Designing a nanobody against an HSP20-like chaperone from Chytridiomycota incertae sedis

Target sequence: MLAPTVLWAQRTNEIFITIDLMDIENPTVNLTAEKLYFQGRSLGKDYEVELKFFNKIDPEASKQSITPRNAFFILIKEEKEKEYWPRLLEAKGKLHYLKTDFGRWKDEDDDDDVPNPMEGLDFSQVS

Starting nanobody, numbered sequentially: EVQLVESGGGVVQPGGSLRLSCVASRIIYDDGRMAWYRQTPGNQRDWLATIIGETFTRYADSVKGRFTVSRDNAKNTVYLQMNSLRPEDTALYYCRDKYDGYWGQGTLVTVSS

Computed backbone of the complex, before any changes:
């Protein structure tokens, strides 16, 4: 199985994750406080990725939106009003599939407004 | 562990330029965030600029248009090009690796006539 390109960004209380696959078929999504697992088929190929987070999220509060363009997740950090995560994953290192979502990235020191990432999307609880 | 060493500070006249360097002890990752701050006596550190990857940059309003942050991954180095310096830019300048949260000791910039 191949690893999909994964884009990510964060806010004080949220993590945004995009699985950059079109027309996802038969998606399997497993979200716990410690990780996100994704498996699915896109354009005739099978993809799989496991993201073991730096810190905990609240699966009950988290949401997903799977569209023909991608699979998008809004993960709610378990601890509120804390410093940004230094990285998405518990493990350090360079991963070829993991990229920063600059369009959604808001620097923790910069006060500039950014667009609402939920605009125009339908969300459901992740489970 | 990350060690950061700032250099390039000095004394310069108003309107002058300086280029600060911040050398990291390890490879800066693609998702690594590097930032510059400055501090005057009795005050908290002020954020100046952040760079993520090679080209994503953000600047504080007080330095936008005058300061430019950049990086050279082959040298594990982040730069701050400071142009059109003013007396209020006098401060101790720090870089920070936001991936691990470490700070350097700083490099002093003095802007005086």
């Amino acid at each position: 199985m191949l690893a999909p390109t994964v884009l990510w960004a964060q806010r004080t209380n949220e993590i945004f994750i995009t699985i950059d696959l079109m027309d996802i078929e038969n998606p399997t999504v497993n979200l716990t406080a410690e990780k996100l697992y994704f498996q699915g088929r896109s354009l005739g190929k099978d993809y799989e990725v496991e993201l073991k987070f730096f810190n905990k999220i609240d699966p009950e509060a988290s949401k997903q939106s799977i569209t023909p363009r991608n699979a998008f997740f809004i993960l709610i950090k378990e601890e509120k009003e804390k410093e940004y995560w230094p990285r998405l994953l518990e493990a350090k290192g360079k991963l070829h599939y993991l990229k920063t979502d600059f369009g959604r990235w808001k620097d923790e020191d910069d006060d500039d407004d950014v667009p609402n990432p939920m605009e125009g999307l339908d969300f459901s609880q992740v489970s | 562990e990350v060690q950061l060493v700032e250099s390039g500070g000095g004394v310069v006249q108003p309107g002058g330029s300086l280029r600060l360097s911040c050398v990291a002890s390890r490879i800066i990752y693609d998702d690594g965030r590097m930032a510059w701050y400055r501090q005057t006596p009795g005050n908290q550190r002020d954020w100046l600029a952040t760079i993520i990857g090679e080209t994503f940059t953000r600047y504080a309003d007080s330095v936008k248009g005058r300061f430019t942050v950049s990086r050279d991954n082959a040298k594990n180095t982040v730069y701050l090009q400071m142009n059109s310096l003013r007396p209020e830019d006098t401060a101790l300048y720090y870089c920070r690796d936001k991936y691990d949260g470490y700070w350097g000791q700083g490099t002093l910039v003095t802007v005086s006539s």

All structures, and all gains or losses in binding, were computed rather than measured.

1. The first design changed the nanobody's tyrosine 29 to asparagine, lysine 98 to tyrosine and aspartate 100 to tryptophan. On the target, Tyr29 had rested against Gly93, Lys98 had formed salt bridges with Asp107, Glu108 and Asp109, and Asp100 had paired with Lys92. Together, the changes greatly decreased predicted affinity. No reliable complex emerged, possibly because charge pairs were removed, and the starting nanobody remained the current lead.

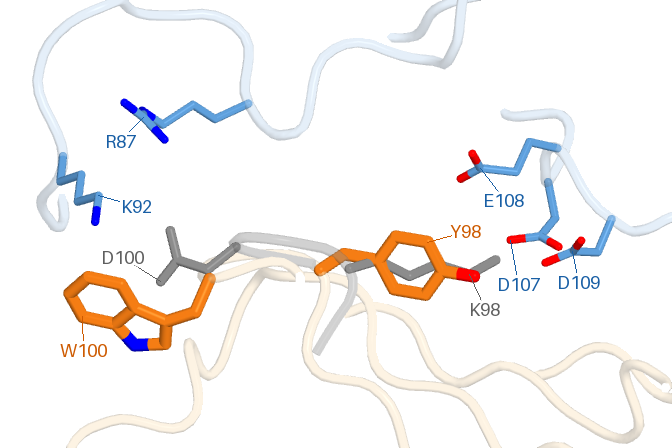
Lysine 98 to tyrosine and aspartate 100 to tryptophan, overlaid on the earlier pose near target Lys92 and Asp107 to Asp109, with old side chains gray, new ones orange and target residues blue. These views use one predicted model apiece and draw its polar contacts as dashes; some don't hold up in repeat predictions, and the text doesn't count them.

2. Arginine 33 to proline altered a CDR1 residue that hydrogen-bonded to the target's Trp85 backbone, lay against Trp105 and paired with Glu108. The replacement seemed to diminish modelled affinity sharply and was dropped. The nanobody could not be placed with confidence. Proline offers neither reach nor charge, so it probably could not sustain those interactions.

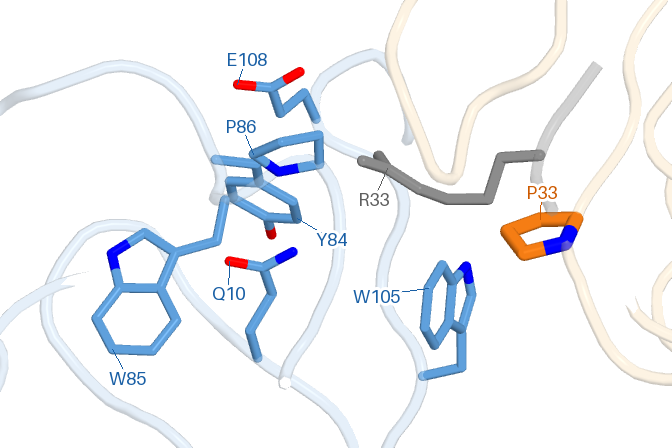
Arginine 33 to proline, with target Trp85, Trp105 and Glu108.

3. This design combined aspartate 30 to glutamate, arginine 33 to glutamine and threonine 50 to isoleucine. Besides Arg33's contacts, it affected Asp30's salt bridge to target Lys94 and Thr50's hydrogen bond to target Asp107. It was expected to weaken binding and was set aside. Glu30 kept its bridge, but Gln33 only grazed the target and Ile50 leaned on Trp105 instead. The nanobody's Lys98 also lost target Glu108. Fewer polar partners for the acidic loop may explain the decline.

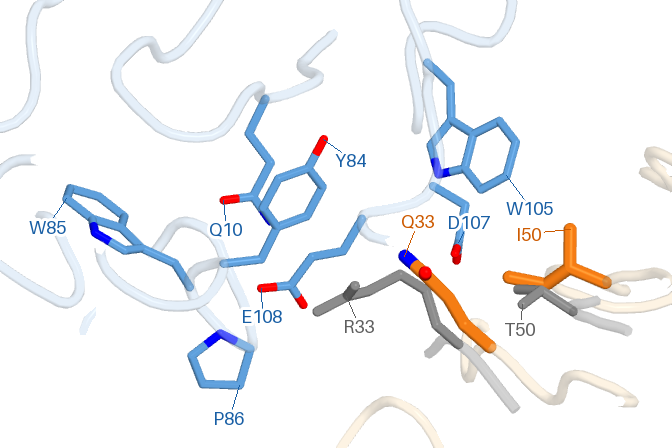
Arginine 33 to glutamine and threonine 50 to isoleucine, with target Trp105, Asp107 and Glu108.

4. Tyrosine 29 to threonine, arginine 33 to tyrosine and aspartate 100 to glutamine changed residues contacting target Gly93, Glu108 and Lys92, respectively. Predicted affinity fell steeply, so none was kept. There was no dependable pose to inspect. Losing Arg33 was a plausible cause, though the other replacements could have contributed.

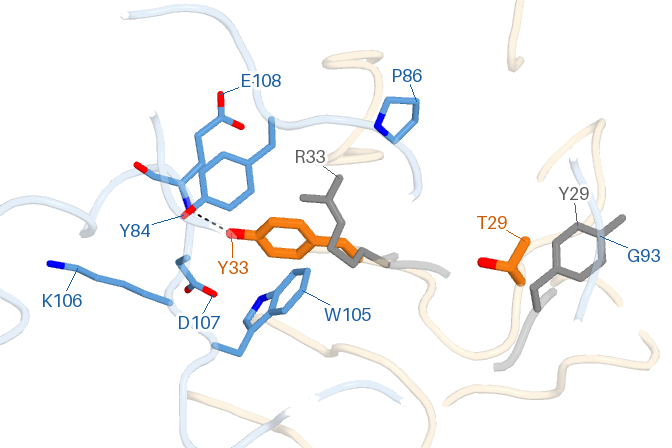
Arginine 33 to tyrosine and tyrosine 29 to threonine, with target Gly93, Trp105 and Glu108.

5. Aspartate 31 to asparagine removed a charge from a CDR1 residue that only brushed target Thr100. It seemed to leave computed affinity about intact, and the current lead stood. Asn31 made the same glancing contact, suggesting that this charge mattered little.

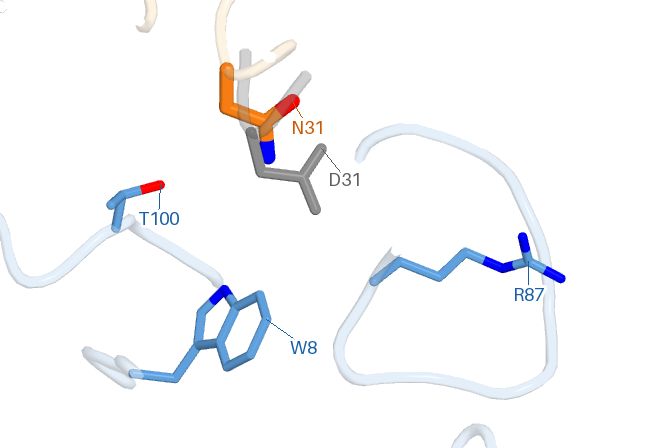
Aspartate 31 to asparagine, with target Trp8, Arg87 and Thr100.

6. Isoleucine 52 to valine shortened a CDR2 side chain nestled against target Phe102 and Trp105. This was expected to weaken binding and was not retained. Val52 still touched both rings and added target Thr100, so the contacts alone did not explain the loss. The smaller side chain may have filled the space less well.

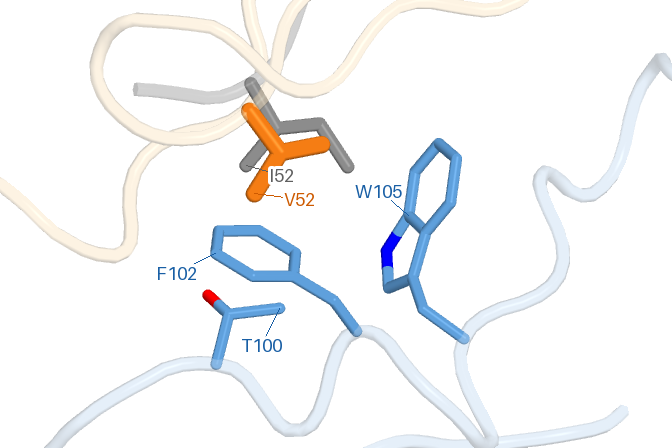
Isoleucine 52 to valine, with target Thr100, Phe102 and Trp105.

7. Lysine 98 to tyrosine, now alone, replaced the CDR3 partner of target Asp107, Glu108 and Asp109. The change greatly decreased the nanobody's predicted affinity and was discarded. No convincing complex formed. A neutral ring cannot balance clustered carboxylates, and this replacement could by itself have accounted for the first design's result.

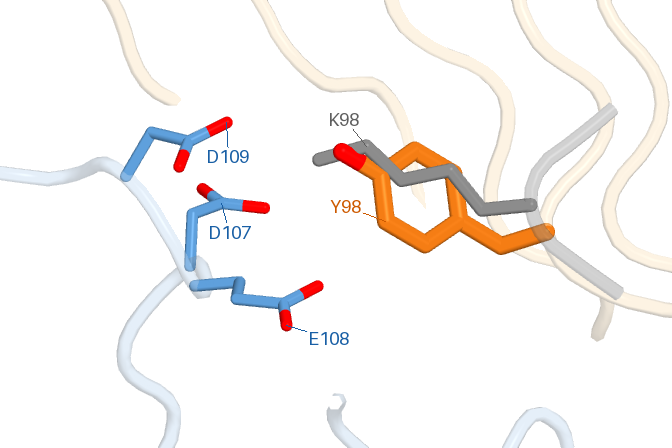
Lysine 98 to tyrosine, with target Asp107, Glu108 and Asp109.

8. Isoleucine 52 to histidine revisited the position beside target Phe102 and Trp105. It seemed to enhance modelled affinity, and this design became the current lead. His52 met both rings and target Thr100, while the nanobody's Arg58 gained a salt bridge to target Asp112. Valine had touched the same residues, so the benefit probably involved histidine's flat, polar ring.

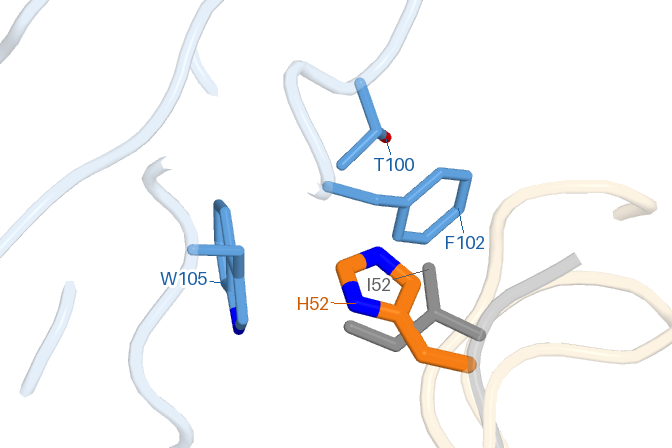
Isoleucine 52 to histidine, with target Thr100, Phe102 and Trp105.

9. The next design changed threonine 50 to serine, arginine 58 to tyrosine and tyrosine 99 to aspartate. On the target, Thr50 had hydrogen-bonded to Asp107, Arg58 had paired with Asp110 and Asp112, and Tyr99 had lain against Arg87 and Lys92. The combination was expected to weaken binding severely and was dropped. Ser50 and Asp99 made only faint contact, and Tyr58 touched target Asp107 and Asp110 without salt bridges. Removing positive charge while adding negative charge likely suited this acidic target poorly.

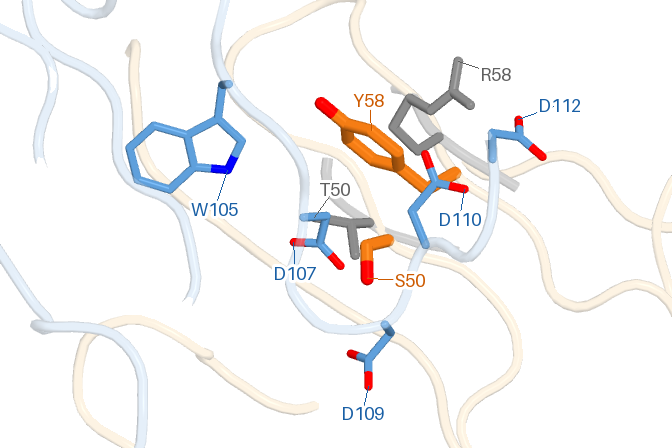
Arginine 58 to tyrosine and threonine 50 to serine, with target Asp107, Asp110 and Asp112.

10. Phenylalanine 56 to valine replaced a CDR2 ring that sat against target Phe102. Predicted affinity decreased greatly, and Phe56 stayed. The binding pose became uncertain, perhaps because valine was too short to cover the target's aromatic patch.

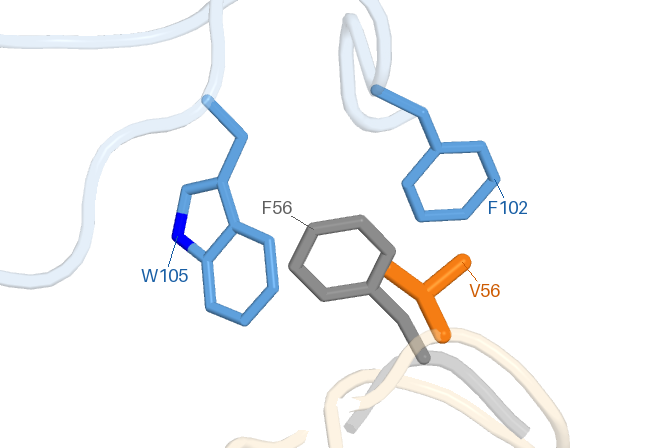
Phenylalanine 56 to valine, with target Phe102 and Trp105.

11. Arginine 33 to lysine preserved the positive charge facing target Trp85, Trp105 and Glu108. It seemed to diminish computed affinity drastically and was not kept. No trustworthy pose was found. Charge alone appeared insufficient, since lysine lacks the flat guanidinium group that can lie against a ring while donating several hydrogen bonds.

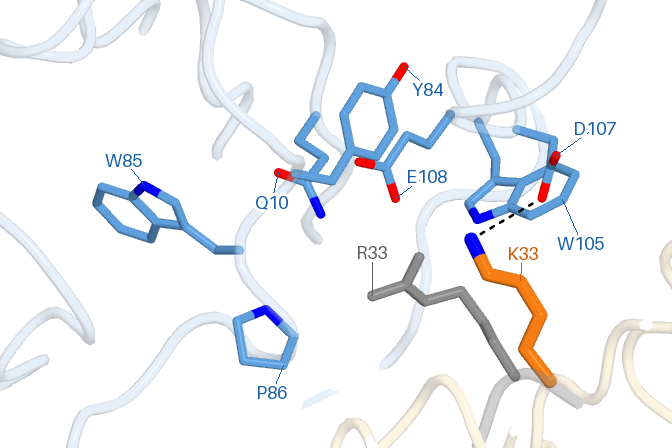
Arginine 33 to lysine, with target Trp85, Trp105 and Glu108.

12. Arginine 33 to tryptophan put a large ring into that same site by target Trp105 and Glu108. This was expected to weaken binding greatly, and the current lead was unchanged. The complex was again poorly defined. Taken with lysine, the result suggested that the site needed arginine's shape and charge together.

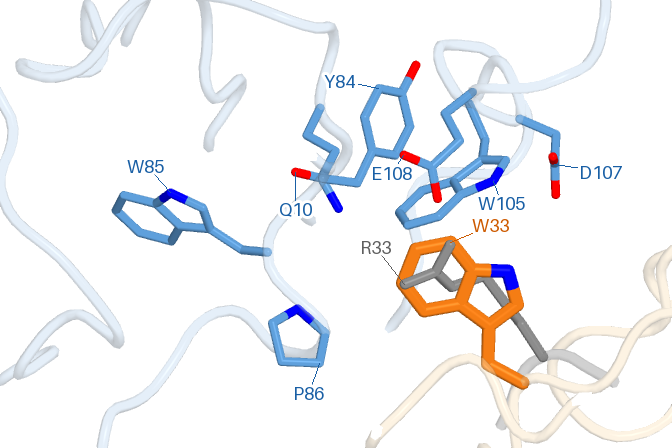
Arginine 33 to tryptophan, with target Trp85, Trp105 and Glu108.

13. Aspartate 30 to leucine changed a residue that, in the current lead, only skimmed target Lys94. It did not appreciably alter predicted affinity and was not adopted. Leu30 was equally peripheral, although the nanobody's His52 slipped away from target Thr100. The earlier salt bridge at position 30 was probably dispensable.

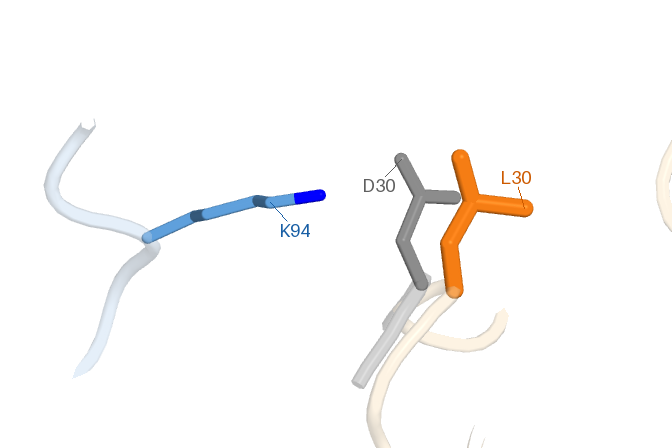
Aspartate 30 to leucine, with target Lys94.

14. This design changed tyrosine 29 to asparagine, phenylalanine 56 to leucine and tyrosine 99 to threonine. On the target, Tyr29 had grazed Lys92 and Gly93, Phe56 had met Phe102, and Tyr99 had touched Arg87 and Lys92. The set seemed to diminish modelled affinity and was dropped. Asn29 had no lasting contact, Leu56 touched target Phe102 and Trp105, and Thr99 shifted to target Pro86. The nanobody's Arg33 also lost its backbone hydrogen bond. Smaller side chains may have loosened the fit, but no single replacement could be blamed.

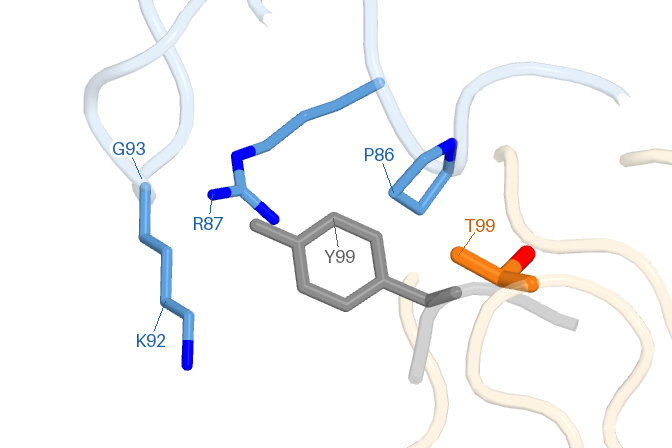
Tyrosine 99 to threonine, with target Pro86, Arg87 and Lys92.

15. Arginine 33 to proline was combined with histidine 52 to isoleucine and glycine 101 to histidine. Arg33 and His52 had both touched target Trp105, whereas Gly101 had no persistent partner. The design was expected to bind far more weakly and was discarded. It gave no credible pose, as proline alone had done, so losing Arg33 was probably enough.

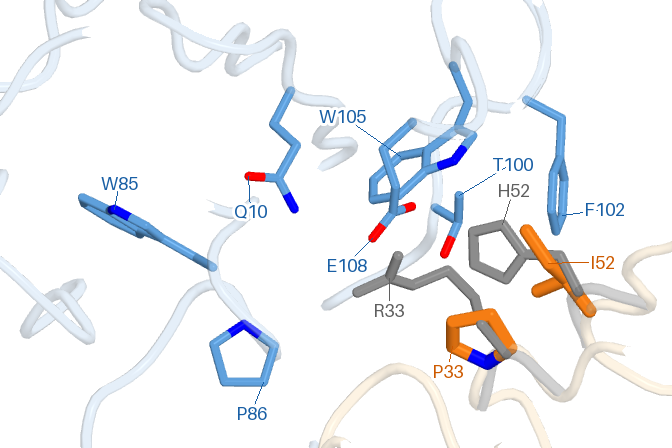
Arginine 33 to proline and histidine 52 to isoleucine, overlaid on the earlier pose near target Phe102, Trp105 and Glu108.

16. Histidine 52 to phenylalanine placed a larger, nonpolar ring where histidine had met target Thr100, Phe102 and Trp105. It greatly decreased predicted affinity, so His52 stayed. Phe52 kept the aromatic contacts but lost Thr100, and the nanobody's Arg33 and Tyr99 lost their links to target Trp85 and Lys92. A ring as such was apparently not enough, and histidine's compactness or polarity likely mattered.

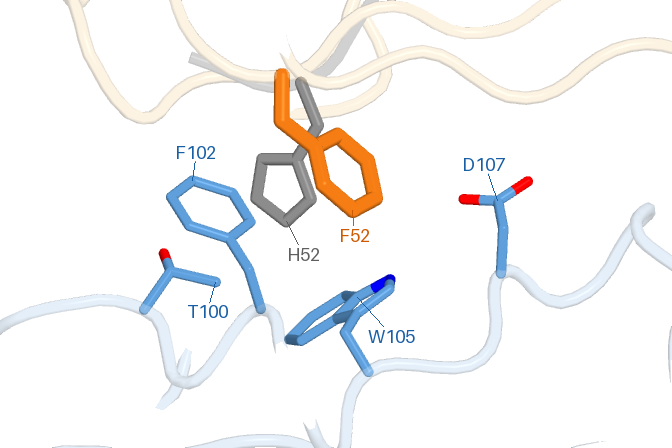
Histidine 52 to phenylalanine, with target Thr100, Phe102 and Trp105.

17. Tyrosine 29 to asparagine, phenylalanine 56 to tryptophan and aspartate 100 to glutamate came together. On the target, the old residues had respectively brushed Lys92 and Gly93, rested on Phe102, and paired with Lys92. The combination seemed to enhance computed affinity and became the current lead. Trp56 spread across target Phe102, Trp105 and Asp107, Glu100 kept the salt bridge while also packing against Lys92, and Asn29 made no consistent contact. The broader ring was a plausible contributor, though it was never tested alone.

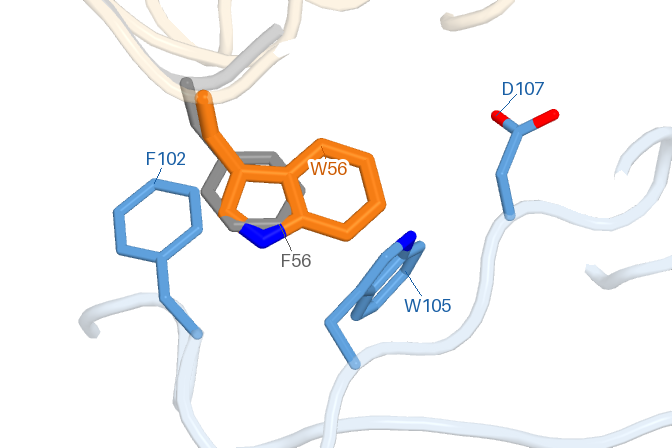
Phenylalanine 56 to tryptophan, with target Phe102, Trp105 and Asp107.

18. Tyrosine 99 to arginine changed a CDR3 residue that now lay against target Arg87 and hydrogen-bonded to the target's Gly93 backbone. It was expected to improve binding and was carried forward. Arg99 settled against target Pro86, and the nanobody's Glu100 lost its salt bridge. In CDR2, His52 gained a hydrogen bond to target Trp105, and Trp56 one to the target's Phe102 backbone. Arg99 formed no salt bridge, so the gain may have come from this adjusted fit or from longer-range attraction to the acidic target.

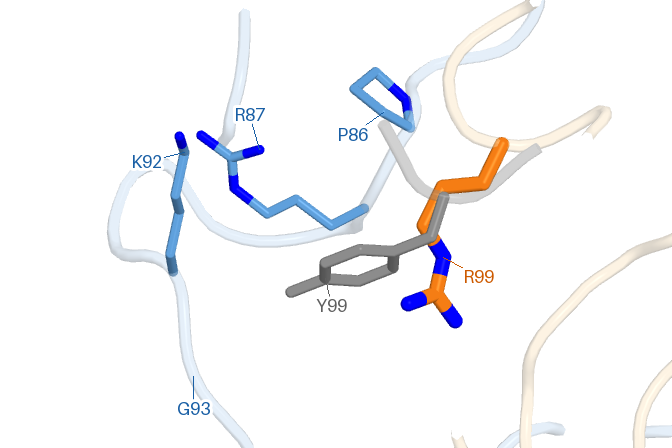
Tyrosine 99 to arginine, with target Pro86, Arg87, Lys92 and Gly93.

That design was the best overall, with a confidently modelled interface and far better predicted binding than the start. It carried Asn29, His52, Trp56, Arg99 and Glu100.

Final nanobody: EVQLVESGGGVVQPGGSLRLSCVASRIINDDGRMAWYRQTPGNQRDWLATIHGETWTRYADSVKGRFTVSRDNAKNTVYLQMNSLRPEDTALYYCRDKREGYWGQGTLVTVSS

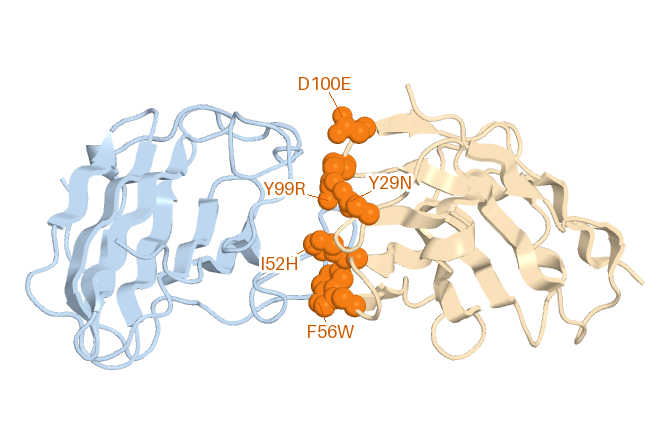
The final complex, with the target pale blue, the nanobody pale orange and side chains that differ from the start shown as orange spheres.

The predictions favored a nanobody that met the target's acidic loop with positive and hydrogen-bonding side chains. Arg33 paired with target Glu108 while lying against Trp105, and Lys98 engaged target Asp107 to Asp109. The nanobody's Thr50 and Tyr37 hydrogen-bonded to the same stretch, Trp47 packed against it, and Lys64 reached target Asp112.

Over target Phe102 and Trp105, the predictions favored a compact polar ring at nanobody position 52 and a large aromatic at 56. Arginine was preferred to tyrosine at 99, while positions 30 and 31 tolerated the replacements tried alone. The changes to avoid were any tested replacement of Arg33, even lysine, tyrosine in place of Lys98, valine or phenylalanine at 52, and valine at 56.